The target was a bacterial DUF4145 domain-containing protein.

Target sequence: MSVVRVTRGYLEKITHQLNGSYDRGWYDACAVMMRKLIETLIIDVFEEQGMASKIQRPTGDFVQLDALVGRVAGQASWNLSRTTKQALSDVKKLGDNSAHGRRFAAHRGDIDGLRVGFRAAVQELIDLGGLGSGH

Starting minibinder sequence: SEEEEFREVAFEYLREVLEDILEELGSDEPVDPDEIDELADQAYDVLPRPDKLGELANELKERAFEAARDAENPREAILRAMRDFLREVRAQ

Predicted structure:
């Protein structure tokens, strides 16, 4: 699965790993990498908007992905599409199952079913945070 | 090389699996990254083929769920069960 280009090396690494795992049929690894990409993008968006405090605990560390998805969706001024909000939830759910779901095994169809929404969500987050190459 | 790319993907996937298991079942405490890296490396070392990665992860999950059940210290029980399992598989 292809994702849009990003300007940061760690985002490029996650994207490379997700595409490599998809191409090799490692669909649980692919799902987990998709989850990691959205988590990282949400954090980057909050930081680029100067709003990192909205995703930090009093101890300074970031809240977990379930809360990140809720908080990015809750920023009304950012106008995230309903499709993006649903895609973030769906990717988290598949990734959670692939990481710690008992006897769960992701199949190609699970990834392919999320592809369009995942790409849209990634693009919206990249645009929101100014994280793209500008090409 | 292709072998190095596979190792990176598999290692990262195994790290995520182990981290999630310990965070969900083990404790509210942050997971020690060095312990996770060590376990992920041990798991990778016993992986017989790339297409068995999911099966290996499922075995680790099942051992973790069983070990955490009714344990006084779920985190230590999970780490012990995973290490014992990986040692057992390696001996085969």
């Amino acid at each position: 699965m292809s994702v849009v280009r990003v300007t940061r090396g760690y985002l490029e690494k996650i994207t490379h790993q997700l595409n490599g795992s998809y191409d090799r049929g490692w669909y649980d690894a692919c799902a987990v990498m998709m989850r990691k990409l959205i988590e990282t993008l949400i954090i980057d968006v909050f930081e680029e908007q100067g709003m990192a405090s909205k995703i930090q605990r009093p101890t300074g560390d970031f809240v977990q992905l379930d809360a990140l998805v809720g908080r990015v969706a809750g920023q009304a001024s950012w106008n995230l599409s309903r499709t993006t909000k649903q895609a973030l939830s769906d990717v988290k759910k598949l990734g959670d199952n692939s990481a710690h779901g008992r006897r769960f095994a992701a199949h190609r169809g699970d990834i392919d079913g999320l592809r369009v929404g995942f790409r849209a969500a990634v693009q919206e987050l990249i645009d929101l945070g100014g994280l793209g190459s500008g090409h | 090389s292709e072998e190095e790319e596979f190792r990176e993907v598999a290692f990262e996937y195994l790290r995520e699996v182990l981290e999630d298991i310990l965070e969900e079942l083990g404790s509210d405490e942050p997971v020690d990254p060095d312990e996770i890296d060590e376990l992920a490396d041990q798991a990778y070392d016993v992986l017989p083929r790339p297409d068995k990665l999911g099966e290996l992860a499922n075995e680790l999950k099942e051992r973790a769920f069983e070990a955490a059940r009714d344990a006084e210290n779920p985190r230590e029980a999970i780490l012990r069960a995973m290490r014992d399992f990986l040692r057992e598989v390696r001996a085969q």

All structures and binding effects described here came from computation, not from measurement.

## Design 1

The binder first received p.Phe6Trp/p.Asp20Glu/p.Pro50Leu. Its Phe6 and Pro50 had rested against target Trp26, while its Asp20 had formed a salt bridge with target Arg35, touched Ala99 and hydrogen-bonded to His100, close to the like-charged Asp96.

The variant was predicted to bind more loosely than the parent sequence, the best design so far, and was discarded. It could not be placed reliably on the target, so no contacts explained the loss.

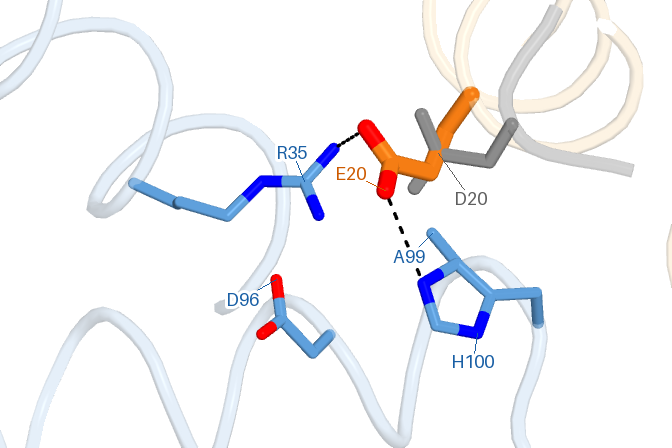
Binder mutation p.Asp20Glu, with the old side chain in gray, the new one in orange, and target Arg35, Asp96, Ala99 and His100 in blue. In every panel, a dashed line is a polar contact in that particular model; some don't hold up in repeat predictions, and the text doesn't count them.

## Design 2

In p.Tyr13Phe/p.Lys61Gln, the original tyrosine had packed against target Asp28, Ala29 and Val32 and hydrogen-bonded to the Ser98 backbone. The lysine had touched target His100 and bonded to the backbone of Ser98 and Gly101.

The model suggested higher affinity, and this became the parent sequence. The binder shifted, its Phe13 keeping the ring contacts and adding target Phe104, while its Gln61 only grazed the surface. The ring apparently mattered more than the hydroxyl, although neither mutation was tested alone.

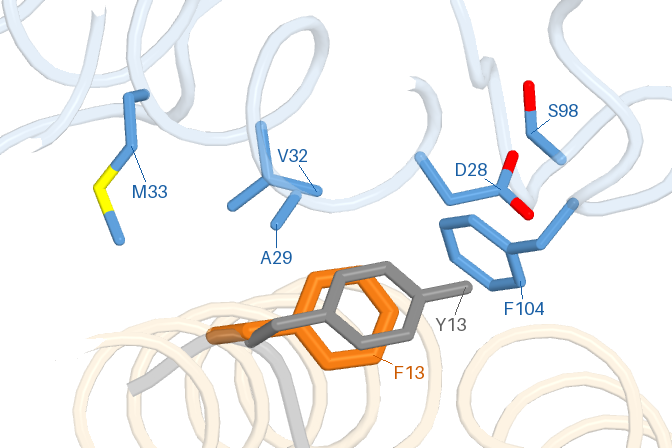
Mutation p.Tyr13Phe among target Asp28, Ala29, Val32, Ser98 and Phe104.

## Design 3

Next came p.Phe13Met/p.Glu16Asn/p.Glu62Phe. Binder Phe13 had contacted target Asp28, Ala29, Val32 and Phe104. Binder Glu16 had lain against target Val32 and paired with Lys36, whereas binder Glu62 had no lasting partner.

This variant was expected to fall short of the parent sequence and was dropped. In a shifted pose, the methionine reached only target Asp28 and Val32, the asparagine kept only Val32, and the new phenylalanine found no partner. Reduced packing and the lost salt bridge may both have contributed.

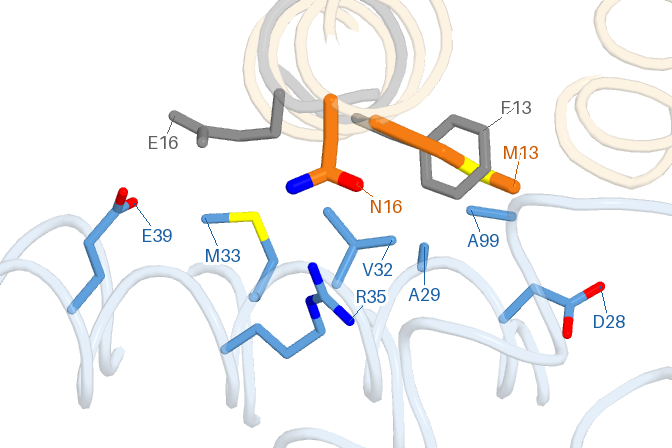
Mutations p.Phe13Met/p.Glu16Asn near target Asp28, Ala29 and Val32.

## Design 4

The mutations p.Val9Phe/p.Glu16Tyr put aromatic rings on the binder's first helix. The valine had touched target Gln17 and Trp26, and the glutamate target Val32 and Lys36.

With both present, the binder's hold was predicted to loosen greatly, and neither was kept. No dependable pose emerged, leaving crowding at position 9 and loss of charge at position 16 as conjectures.

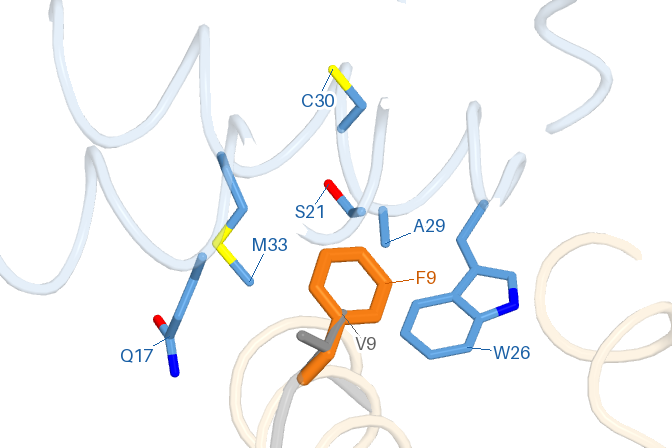
Mutation p.Val9Phe, overlaid on the earlier pose, beside target Gln17, Ser21 and Trp26.

## Design 5

In p.Glu5Pro/p.Ala57Asn, the first-helix glutamate had formed a salt bridge with target Arg24, and the third-helix alanine had touched target Phe104.

Computed binding showed a large regression, so the parent sequence stood. The complex could not be modelled with confidence. Proline lacks a backbone amide hydrogen and may have disturbed the helix, but the asparagine could also have been responsible.

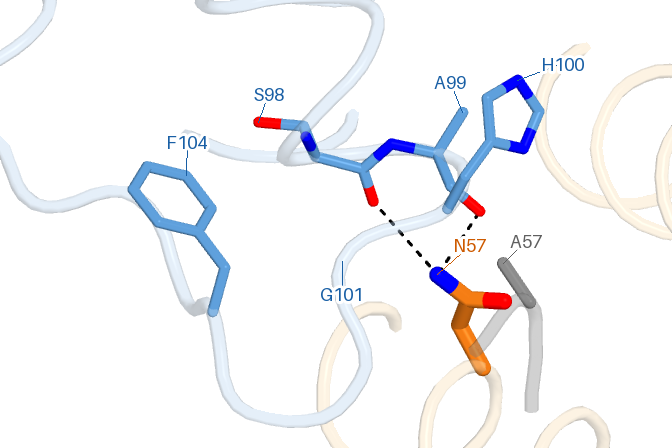
Mutation p.Ala57Asn near target Ser98, Gly101 and Phe104.

## Design 6

Two acidic residues were replaced in p.Glu16Arg/p.Asp20Ser. Binder Glu16 had contacted target Val32 and Lys36, near Glu39. In this parent sequence, binder Asp20 had only brushed target Arg35.

The pair seemed to diminish predicted affinity and was set aside. The arginine formed a salt bridge with target Glu39, and the serine hydrogen-bonded to target Asn97. These gains perhaps failed to offset the lost Lys36 pairing and reduced packing on target Trp26, Ala29 and Val32.

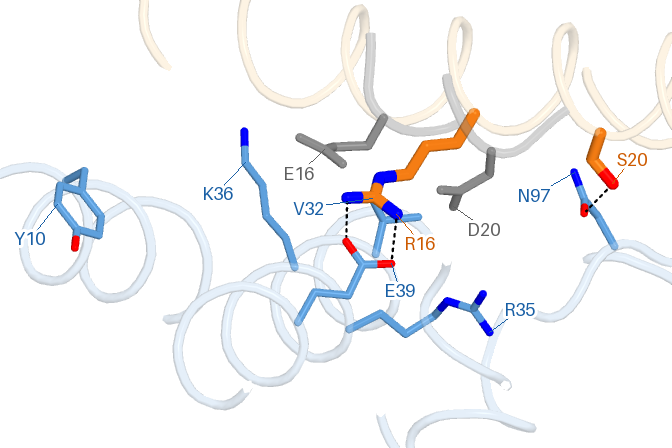
Mutations p.Glu16Arg/p.Asp20Ser with target Arg35, Lys36, Glu39 and Asn97.

## Design 7

The combination p.Val9Asn/p.Pro30Lys altered the valine lying against target Gln17 and Trp26, along with a loop proline that had no regular target contact.

Binding was predicted to be far looser, and the variant was rejected. No reliable pose was available to explain this. Burying a polar amide in place of valine may have been costly, or the loop may have needed its proline.

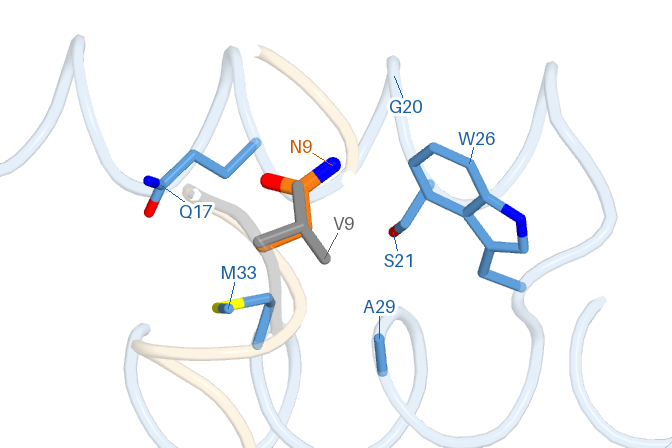
Mutation p.Val9Asn, overlaid on the earlier pose, among target Gln17, Gly20, Ser21 and Trp26.

## Design 8

In p.Glu12Ala/p.Lys52Asp/p.Leu53Pro, the glutamate had paired with target Lys13 and touched Met33. The lysine and leucine, where a loop entered the binder's third helix, had made no persistent target contact.

The model put affinity higher than before, and all three mutations were carried forward. The binder repositioned, with its Ala12 against target Gln17 and Met33 and its Val9 against target Gly20 and Ser21. Binder Asp52, Pro53 and Ala10 all met target Trp26. The small alanine plausibly allowed a closer approach, while proline, often comfortable at the start of a helix, helped enclose the tryptophan. Their contributions could not be separated.

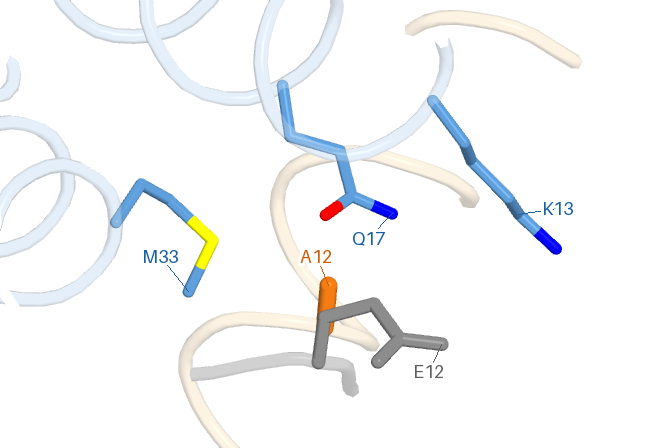
Mutation p.Glu12Ala beside target Lys13, Gln17 and Met33.

## Design 9

The pair p.Glu5Tyr/p.Glu8Asp changed two lightly engaged residues. Binder Glu5 had skimmed target His16 and Arg24, and binder Glu8 target Lys13, His16 and Gln17.

The variant was expected to bind less well than the parent sequence and was not retained. The tyrosine packed against target Gly20 and Arg24 and bonded to the His16 and Gly20 backbone. The aspartate paired with target Lys13 and bonded to Gln17. However, binder Val9, Ala10 and Ala12 each lost packing, suggesting that peripheral bonds came at the expense of the central fit.

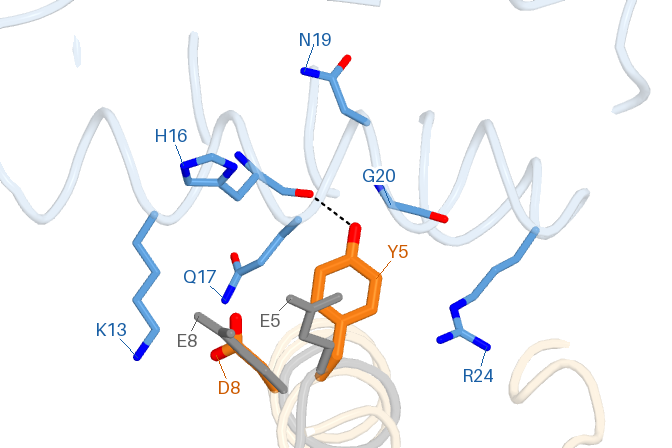
Mutations p.Glu5Tyr/p.Glu8Asp with target Lys13, His16, Gln17, Gly20 and Arg24.

## Design 10

The exchange p.Asp20Glu/p.Glu62Asp altered length while preserving charge. Binder Asp20 had engaged target Arg35, Ala99 and His100, and binder Glu62 had bridged to target Arg102 and Arg103.

The binder's hold was predicted to stay about the same, and the parent sequence remained. In a shifted pose, the longer Glu20 paired with target Arg35 and Arg103, while the binder's shorter Asp62 lost its partners. Gains and losses may have roughly cancelled.

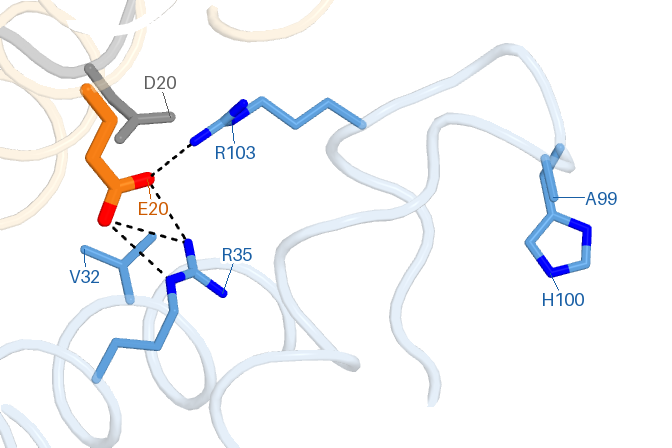
Mutation p.Asp20Glu near target Arg35, His100 and Arg103.

## Design 11

In p.Val9Thr/p.Asp51Phe, the valine had nestled against target Gly20, Ser21 and Trp26, while the loop aspartate had scarcely reached Trp26.

The computed result was a large step backward in binding, and both were discarded. The threonine touched target Gln17 and Trp26 but not Gly20 or Ser21. The phenylalanine gained target Trp26 as binder Ala10 lost it. A hydroxyl in a snug site, or a ring competing for the tryptophan, could have upset the fit.

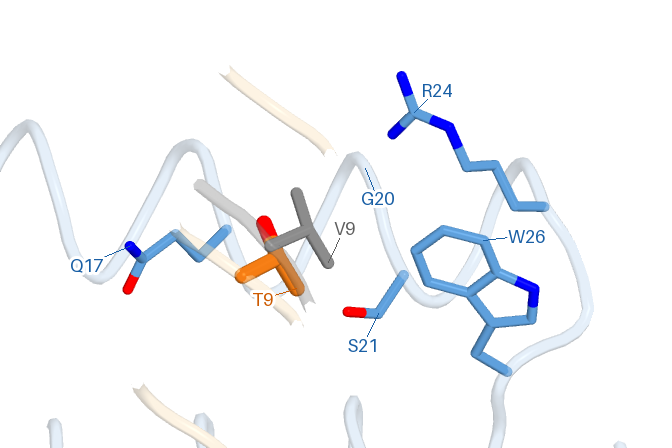
Mutation p.Val9Thr among target Gln17, Gly20, Ser21 and Trp26.

## Design 12

The mutations p.Ala57Val/p.Asn58Gln enlarged neighbors on the third helix. The alanine had no stable target contact in this parent sequence, and the asparagine had lightly touched target Phe104.

Together they appeared to enhance modelled affinity and entered the parent sequence. Binder Gln58 hydrogen-bonded to the backbone of target Phe104, probably helped by its extra methylene. The valine made no lasting contact, though an indirect contribution remained possible.

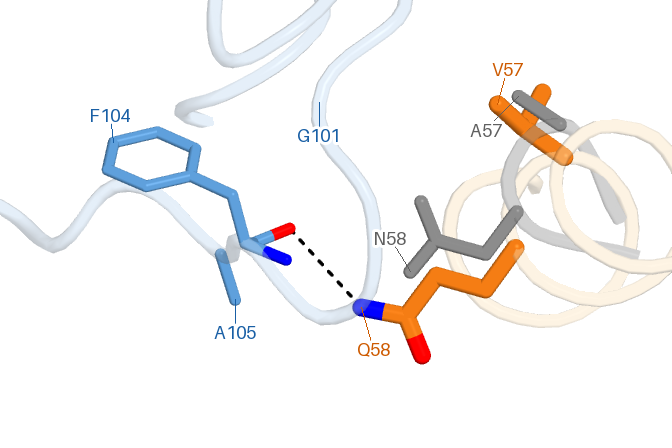
Mutations p.Ala57Val/p.Asn58Gln beside target Gly101, Phe104 and Ala105.

## Design 13

In p.Glu16Phe/p.Pro53Val, the glutamate had lain across target Val32, Met33 and Lys36, forming a salt bridge with the last. The proline had rested on target Trp26.

The variant was predicted to bind far more loosely and was abandoned. Both replacements kept those packing partners, but the salt bridge vanished, as did another between binder Glu2 and target Arg24. Packing apparently could not substitute for charge, although losing proline's rigidity may also have mattered.

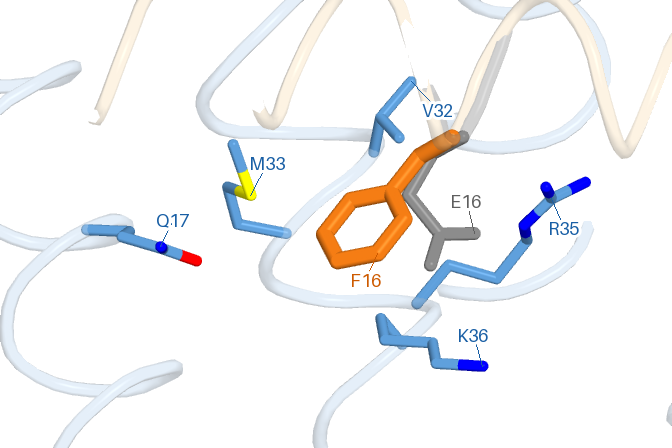
Mutation p.Glu16Phe with target Val32, Met33 and Lys36.

## Design 14

The first helix received p.Ala10Glu/p.Glu23Val. The alanine had packed against target Trp26, and the glutamate had made only glancing contact with target Gln64.

The model suggested much lower affinity, leaving the parent sequence unchanged. No trustworthy pose was obtained, but a long, charged side chain was plausibly a poor match for the space beside the tryptophan.

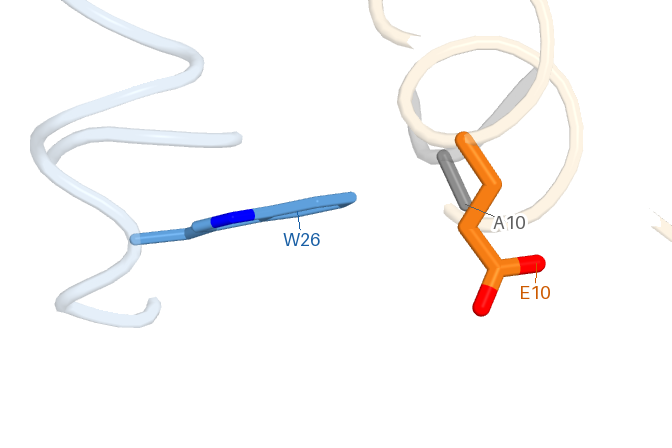
Mutation p.Ala10Glu beside target Trp26.

## Design 15

In p.Phe13Lys/p.Asp20Ala, the phenylalanine had covered target Asp28, Ala29 and Val32. The aspartate had paired with target Arg35, touched Ala99 and hydrogen-bonded to His100.

With these mutations, the binder's grip was expected to weaken sharply, and they were dropped. The binding geometry was unresolved. Removing a hydrophobic ring and an acidic anchor together was a likely cause.

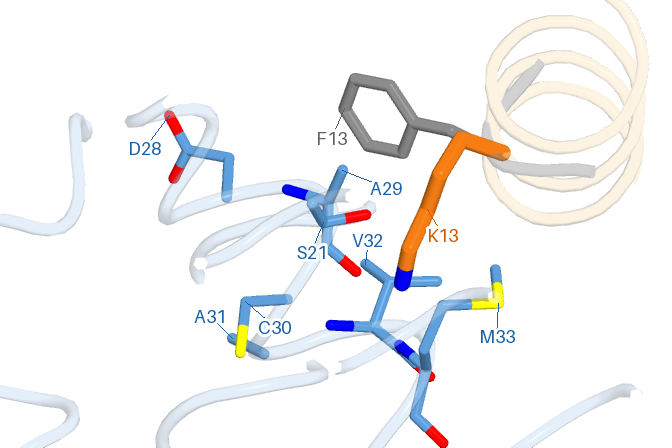
Mutation p.Phe13Lys, overlaid on the earlier pose, near target Asp28, Ala29 and Val32.

## Design 16

The pair p.Glu5Tyr/p.Phe6Trp enlarged two residues early in the first helix. The glutamate had touched target His16, and the phenylalanine target Trp26.

Predicted binding fell far short of the parent sequence, which was retained. The tyrosine packed against target His16 and bonded to its backbone, while the new tryptophan reached target Gly20, Arg24 and Trp26. Binder Glu8 and Ala12 lost target Gln17, and binder Val9 traded target Gly20 for Gln17. The added bulk may have disturbed the neighboring packing.

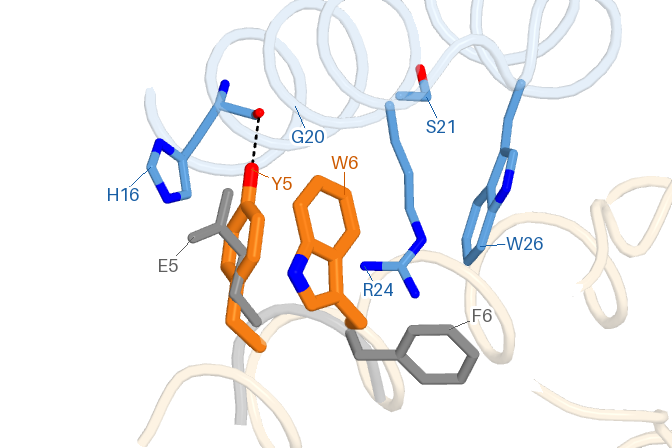
Mutations p.Glu5Tyr/p.Phe6Trp with target His16, Gly20, Arg24 and Trp26.

## Design 17

In p.Ala10Leu/p.Phe65Met, the alanine had adjoined target Trp26, and the third-helix phenylalanine had lain against target Arg102.

Computed binding regressed greatly, and neither mutation was kept. Despite its size, leucine hardly reached the tryptophan. Methionine made no sustained contact, and target Arg102 lost its salt bridges to binder Glu62 and Glu66. Position 10 may have needed a small residue, position 65 a ring, or both.

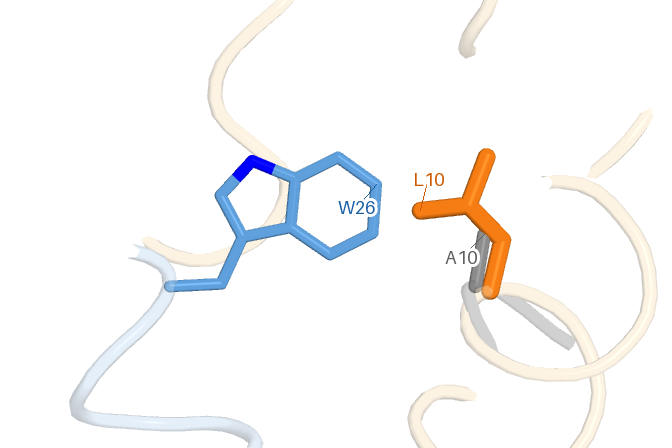
Mutation p.Ala10Leu beside target Trp26.

## Design 18

The mutations p.Glu19Ile/p.Phe65His replaced a first-helix glutamate with no consistent target partner and the phenylalanine resting on target Arg102.

The pair seemed to enhance predicted affinity and was adopted. Histidine preserved the packing on target Arg102 and added a hydrogen bond to the His100 backbone, so a polar ring plausibly suited this loop. The isoleucine made no regular contact, and its share of the gain was unknown.

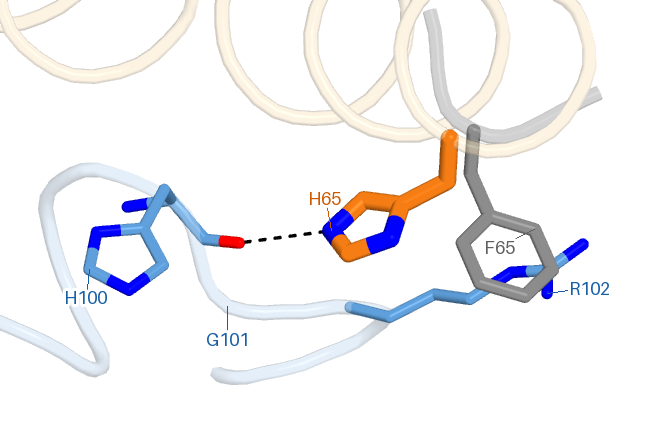
Mutation p.Phe65His with target His100, Gly101 and Arg102.

## What the predictions favored

Design 18 was the best overall, with a confidently modelled interface and far better predicted binding than the start. It carried p.Glu12Ala/p.Tyr13Phe/p.Glu19Ile/p.Lys52Asp/p.Leu53Pro/p.Ala57Val/p.Asn58Gln/p.Lys61Gln/p.Phe65His.

Final sequence: SEEEEFREVAFAFLREVLIDILEELGSDEPVDPDEIDELADQAYDVLPRPDDPGELVQELQERAHEAARDAENPREAILRAMRDFLREVRAQ

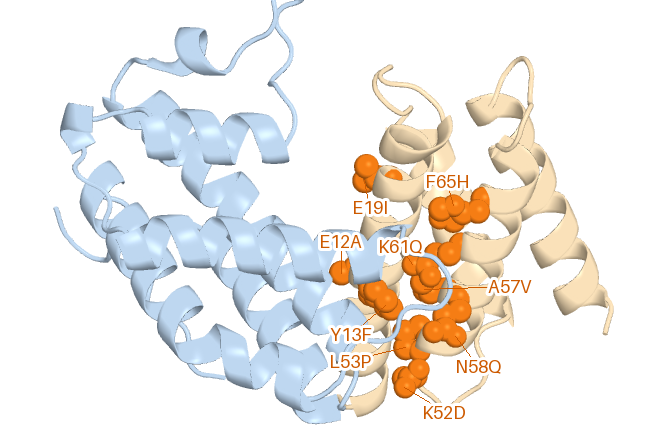
The final complex, with the target in pale blue, the binder in pale orange and side chains differing from the start as orange spheres.

Because mutations always came in groups, preferences at single positions remained inferences. The predictions favored a close, largely nonpolar fit along the binder's first helix: compact Val9, Ala10 and Ala12, and a Phe13 ring over target Asp28, Ala29 and Val32. Target Trp26 was a focus of packing, surrounded by binder Phe6, Val9, Ala10, Asp52 and Pro53.

Around this core, they favored acids facing the target's basic residues, with binder Glu16 at target Lys36, binder Asp20 (or possibly glutamate) at target Arg35, and binder Glu62 and Glu66 at target Arg102. The target backbone from Ser98 to Phe104 suited hydrogen-bonding side chains, supplied by binder Gln58, Gln61 and His65.

The predictions disfavored designs with bulky or polar replacements at binder positions 9 and 10, proline or tyrosine at 5, tryptophan at 6, no ring at 13, or no acid at 16 or 20. Added contacts at the edge did not appear to repay any loss of close packing at the center.